The target is the ADF-H domain of drebrin-like protein A from Xenopus laevis.

Target sequence: SVNLSKNGAALQGAYKDVLDEKTKTDWALYTYEGNSNDIRLAETGDGGLEELVEELSSGKVMYAFCRVKDPNSGLPKFVLVNWTGEGVKDARKGACANHVSTMANFLKGAHVTINARAEEDVEPESIMEKVA

Starting minibinder sequence: SSEEEIVAAAEAQLEIMRERNKLAMKLLRRNGAPPEERQSIRADMKRQYLRAKILAERVDDPEARADMREIFEEKEEIYEKVMARLQQ

Folding the sequences together gives this model.
């Protein structure tokens, strides 16, 4: 099954940074080590959804957690993106699909969850409309 | 120069490559950069990419080399996207 323990310190640290609006870090991106079930931290950043979407890979299954500002309230909201790149083989897609709920429980607190396979599914403006 | 030193050098260079990709992406989002600035940024990014590739290839331990190659290829995908946009 999916392993969040092997790299747990880095994974939890990035998640906590995104939750903490005092930090500059507003997104964290997770993926697997090779074809294993071991989750690793792929990248973090401070450039919001527009920066995050540039880091998504058509060849990978990825999970992203991003802090955004609700345009109506001004308060922080959190977005979870379950990304499955179009170049990922069908067998791998099936295996990783079983991990989605575990990853959502690890990256808890999302106000919006996006299931995406291509760039048109993660356009920042469309995501922000769902946040509003 | 021990294997540990070789791995550390490769990791450091991958970090530099990652940072240069991110800086270029920020510039492109903000204003698109003047042609001369784009050319300078492209030259620097290519230099850091090539250094990262060379250092990752020097890692002898098969597991460490595979790990380095995976990370390098991940950042190479971003590098290629950013380089293409900088040619505009």

Every structure and every effect on binding described here comes from computer prediction, not from measurement.

What happens with K75→R in the binder's third helix, where the lysine forms a salt bridge with target E43 and a hydrogen bond to the backbone of target A42?

The mutant is a poorer predicted binder, so the starting design remains the parent sequence. It cannot be placed reliably on the target, which leaves the arginine's contacts unknown. Since the charge is unchanged, the bulkier tip may be a poor fit here.

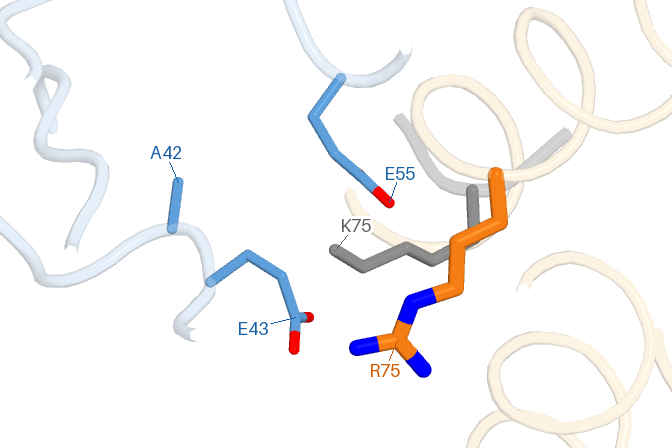
K75→R is shown near target A42, E43 and E55, with the old side chain gray, the new one orange and the target's residues blue. Dashes in these pictures mark polar contacts in a single prediction; the text goes by what most predictions agree on, which may be fewer bonds.

Binder M25, in the first helix, rests against target E54. How does M25→G fare?

This change is predicted to be helpful and enters the parent sequence. Glycine hardly reaches E54, but neighboring binder K26 gains a salt bridge to target E51. Removing a bulky nonpolar side chain may let the helix settle better against this acidic surface.

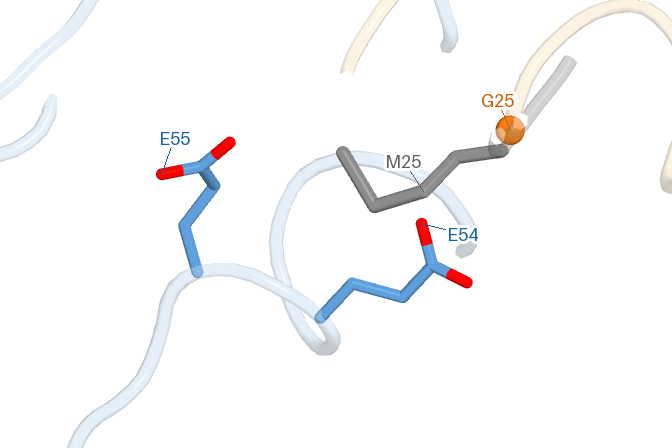
M25→G is shown with target E54 and E55.

In the third helix, binder E77 lies against target S57 and hydrogen-bonds to it and to the backbone of target S58. What does E77→Q do?

It is predicted to be harmless but no help, and is not kept. Glutamine retains only the hydrogen bond to S57, and binder K26 loses its bridge to target E51. The serines are uncharged, so a neutral polar partner may serve about as well as an acid.

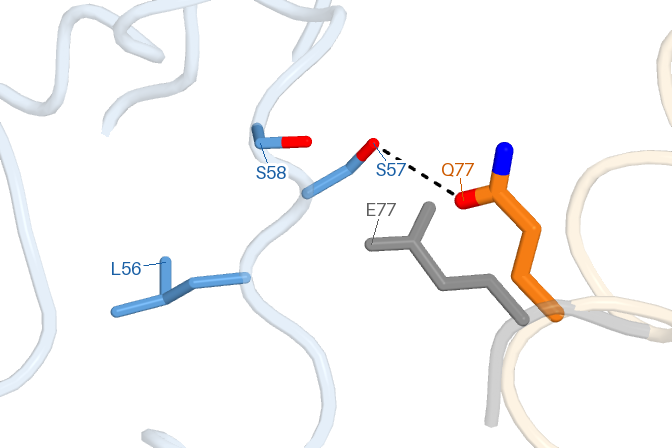
E77→Q is shown with target L56, S57 and S58.

What follows from E70→D in the third helix, where the glutamate pairs with target R40 and K60 and hydrogen-bonds to the backbone of target G34?

The mutant is expected to be a stronger binder and becomes the parent sequence. Aspartate keeps both salt bridges and trades the G34 contact for a backbone hydrogen bond to K60, while binder E77 gains packing and a hydrogen bond with target S58. The shorter acid probably draws the helix closer while still matching the basic patch.

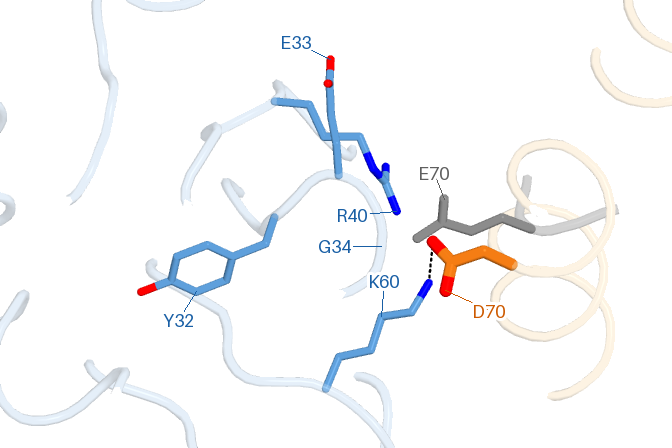
E70→D is shown with target Y32, E33, G34, R40 and K60.

Binder R29, in the first helix, lies against target E50 and E51 and forms salt bridges with target E51 and E54. What is the effect of R29→E?

The result is a far poorer predicted binder, and the parent sequence stands. No dependable arrangement of the complex emerges. A negative charge among these glutamates most likely turns attraction into repulsion.

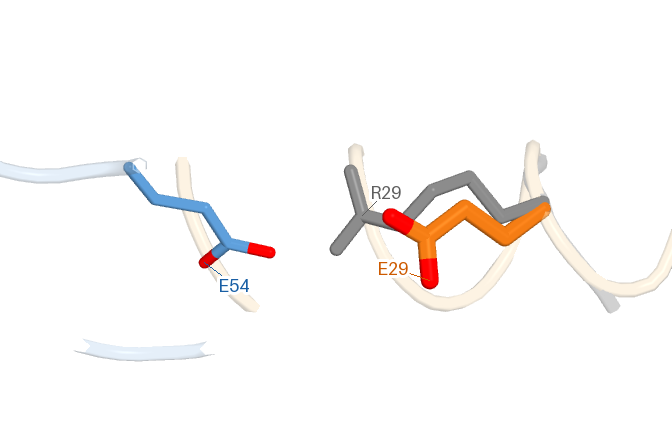
R29→E is shown with target E54, the old binder overlaid on the new pose.

In the third helix, binder D70 bridges to target R40 and K60, with a backbone hydrogen bond to the latter, and binder R85 bridges to target E54. What if D70→Q and R85→K are made together?

The pair is predicted to be very harmful, and neither change is kept. K85 still pairs with E54, but Q70 merely leans on R40. Binder K26 also loses its bridge to target E51, and binder E77 loses contacts with target S58. The missing negative charge at position 70 is a plausible cause, although neither change is tested alone.

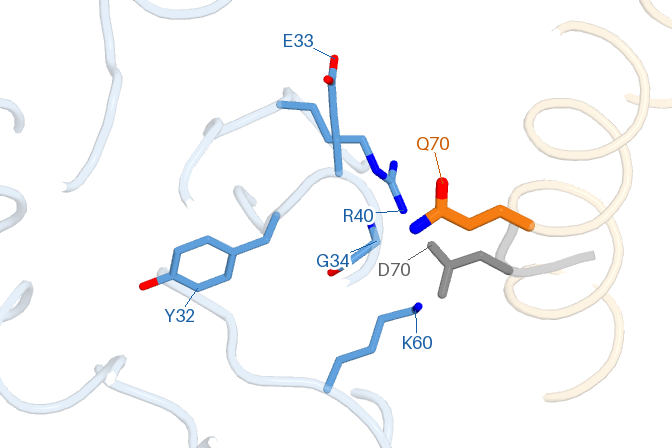
D70→Q is shown with target Y32, E33, G34, R40 and K60.

In the first helix, binder K26 pairs with target D46 and E51, while binder R29 engages target E50, E51 and E54. How does a mutant with both K26→Y and R29→K compare?

It is expected to be a much weaker binder and is set aside. Its position on the target is too uncertain for new contacts to be read. Tyrosine removes a positive charge and lysine lacks arginine's broad hydrogen-bonding tip, so either could be responsible.

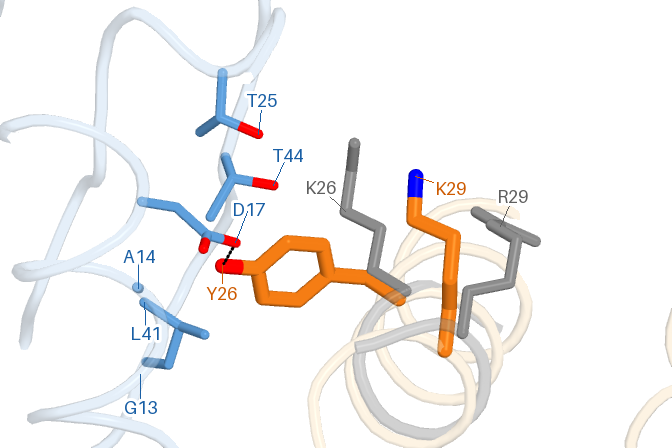
K26→Y and R29→K are shown with target G13, A14, D17, T25, L41 and T44, the old binder overlaid on the new pose.

What about V82→L in the third helix, where the valine sits against target E54?

Predicted binding is about the same, so valine stays. Leucine only grazes E54, and binder K81 loses its hydrogen bonds to the backbone of target E54 and L56, while binder K22 gains packing against target E43. These shifts may offset one another or simply matter little.

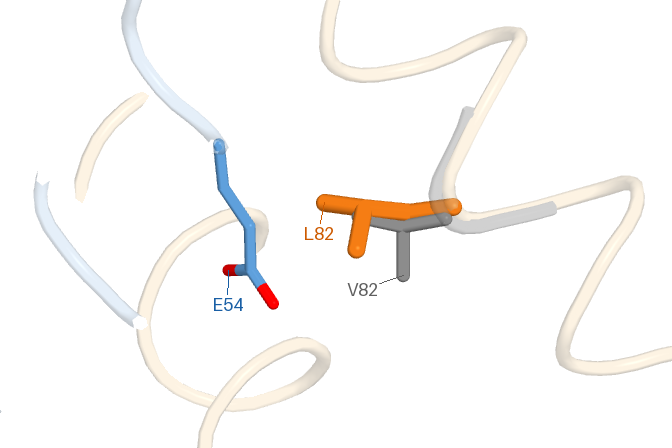
V82→L is shown with target E54.

What does R29→K do by itself, given the arginine's packing against target E50 and E51 and its bridges to target E51 and E54?

This mutant is a far poorer predicted binder and is dropped. Lysine pairs with and touches E54 and hydrogen-bonds to the E50 backbone, but lets go of E51. Binder K22 shifts from target T44 to E51, binder D70 and E74 each lose an interaction with target K60, and binder D67 comes near the like charge of target E33. Positive charge alone seems insufficient, perhaps because arginine's flat guanidinium group can span E51 and E54. This change could account for the earlier loss with K26→Y, whose own effect remains unknown.

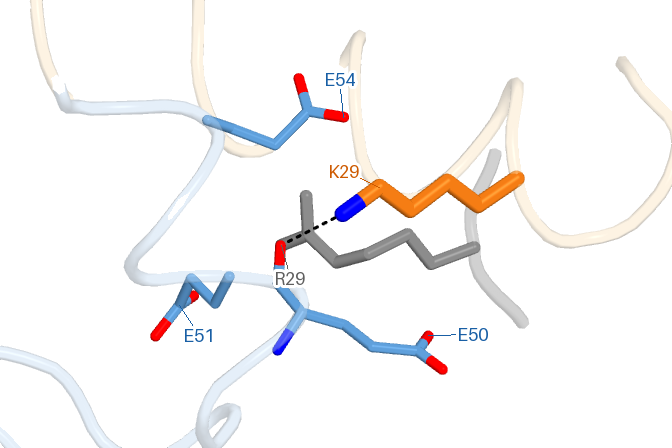
R29→K is shown with target E50, E51 and E54.

Binder K22, in the first helix, bridges to target E43 and hydrogen-bonds to the backbone of target T44, while binder I78, in the third, rests on target E55. What comes of K22→R with I78→V?

Together they give a better predicted binder, and both join the parent sequence. R22 keeps the lysine's contacts, adds salt bridges to target E51 and E55, and lies against target W27 and E51. V78 still touches E55. Arginine's reach across the acidic cluster is a likely explanation, and the smaller valine may make room for it, but their contributions cannot be separated.

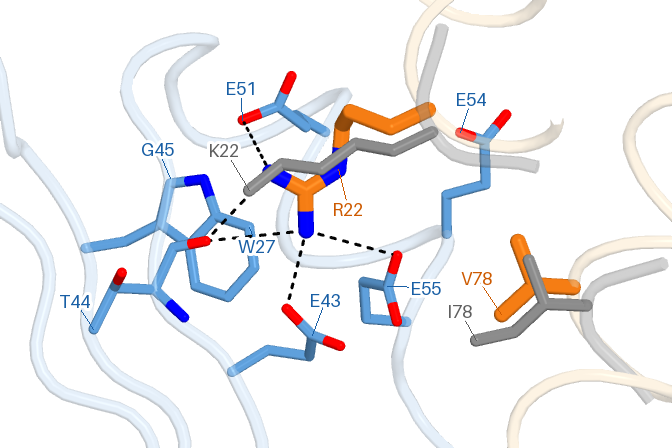
K22→R and I78→V are shown with target W27, E43, T44, G45, E51, E54 and E55.

Binder E77 now lies against and hydrogen-bonds to both target S57 and S58, including the S58 backbone. How does E77→Q fare in this setting?

The change is again predicted to be harmless, with no gain, and glutamate stays. Glutamine preserves the hydrogen bonds and gives up only the packing against S58. Both results suggest that this target loop does not need a charged partner.

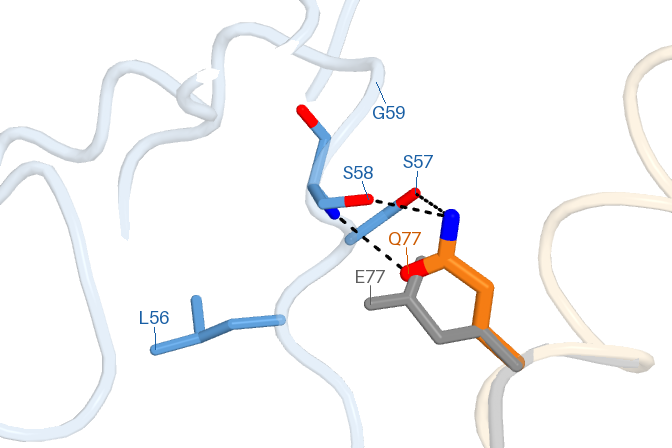
E77→Q is shown with target L56, S57, S58 and G59.

In the third helix, binder E74 bridges to target R40 and K60 and rests against K60, while binder K75 bridges to target E43 and E55. What happens with E74→D plus K75→R?

A weaker binder is expected, so the parent sequence is unchanged. D74 keeps its bridges but not its packing, and R75 pairs only with E43. Binder K26 loses its bridges to target D46 and E51, and gains elsewhere, such as a bridge from binder R29 to target E50, apparently do not compensate. K75→R is suspect because it is predicted to be harmful alone in the starting design, but E74→D may contribute too.

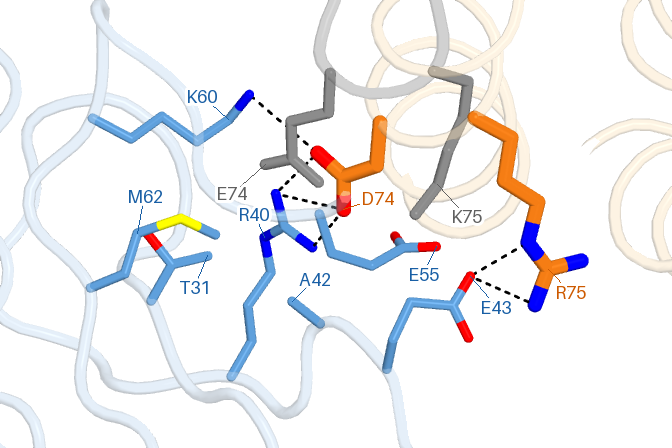
E74→D and K75→R are shown with target T31, R40, A42, E43, E55, K60 and M62.

Binder K46, in the second helix, makes no lasting contact with the target. What is the effect of K46→M?

The change is predicted to be neutral and is not carried forward. Methionine makes no lasting contact either, presumably because this position lies outside the interface.

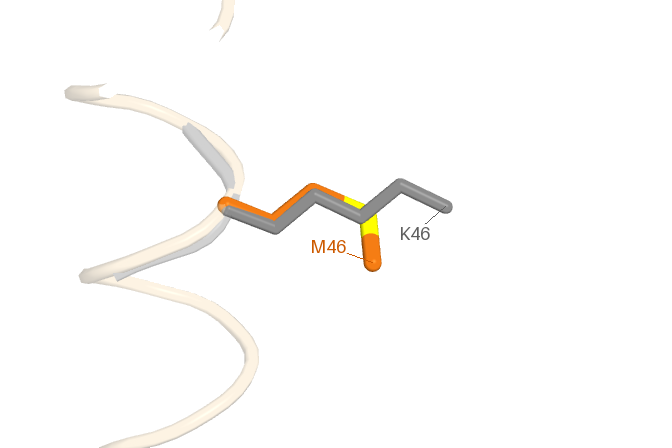
K46→M is shown with no target residue close enough to draw.

How does R18→K fare in the first helix, where the arginine lies against target E43 and forms a salt bridge with it?

The mutant is expected to bind about as well as the parent sequence, which is retained. Lysine reproduces both the packing and the bridge. Pairing with a lone glutamate seems to need only a long, positive side chain.

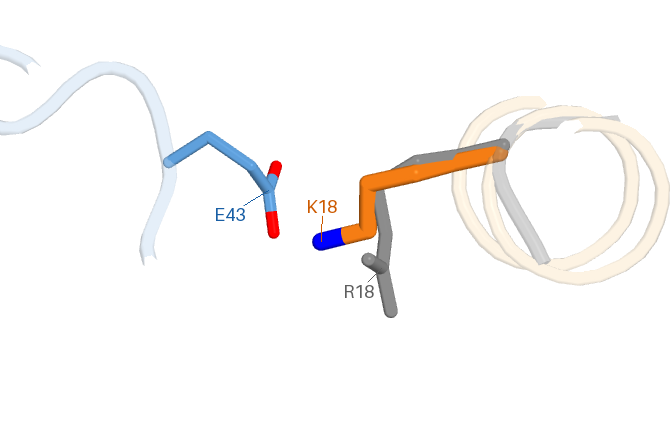
R18→K is shown with target E43.

Binder K26 forms salt bridges with target D46 and E51. What does K26→R do?

It is predicted to be harmless without being helpful, and lysine stays. Arginine makes the same bridges, suggesting that either basic side chain suits this site.

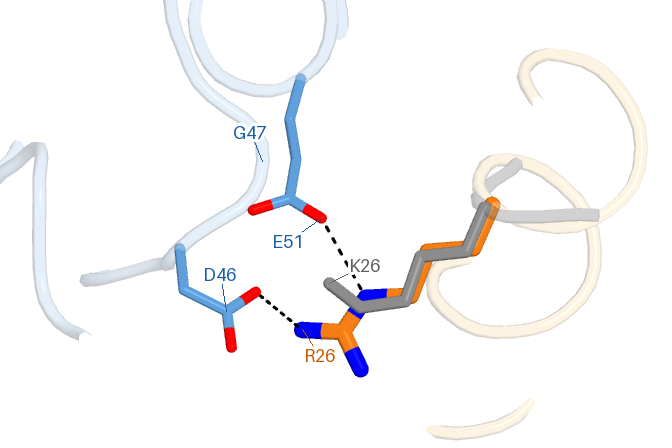
K26→R is shown with target D46, G47 and E51.

The best design overall carries K22→R, M25→G, E70→D and I78→V. It is a far better predicted binder than the starting design, and its interface is modelled with confidence.

Final sequence: SSEEEIVAAAEAQLEIMRERNRLAGKLLRRNGAPPEERQSIRADMKRQYLRAKILAERVDDPEARADMRDIFEEKEEVYEKVMARLQQ

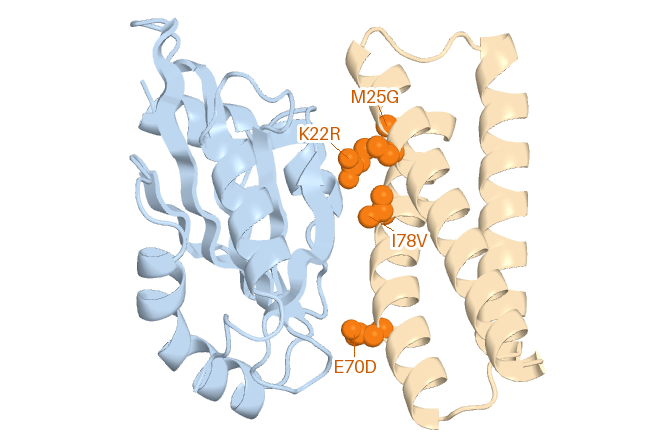
The whole final complex is shown with the target pale blue, the binder pale orange and the side chains that differ from the start as orange spheres.

The predictions favor a binder that matches this target's charges along two helices. On the first helix, basic residues at binder positions 18, 22, 26 and 29 face the target's acidic E43, D46, E50, E51, E54 and E55. Position 29 calls for arginine, and arginine is favored at 22 in combination with valine at 78. Either lysine or arginine serves at 18 and 26, and glycine is preferred to methionine at 25.

On the third helix, the predictions favor acids at binder positions 70 and 74 opposite target R40 and K60, with the shorter aspartate at 70, and lysine at 75 between target E43 and E55. Glutamate or glutamine at 77 suits target S57 and S58. Binder V78 and V82 rest on target E55 and E54, while binder K81 and R85 pair with target E119 and E54. The changes to avoid are glutamate or lysine at 29, arginine at 75 and, less certainly, loss of the negative charge at 70. Matching charge is only part of the task, because side chains of equal charge but different length or shape can give very different predicted binding.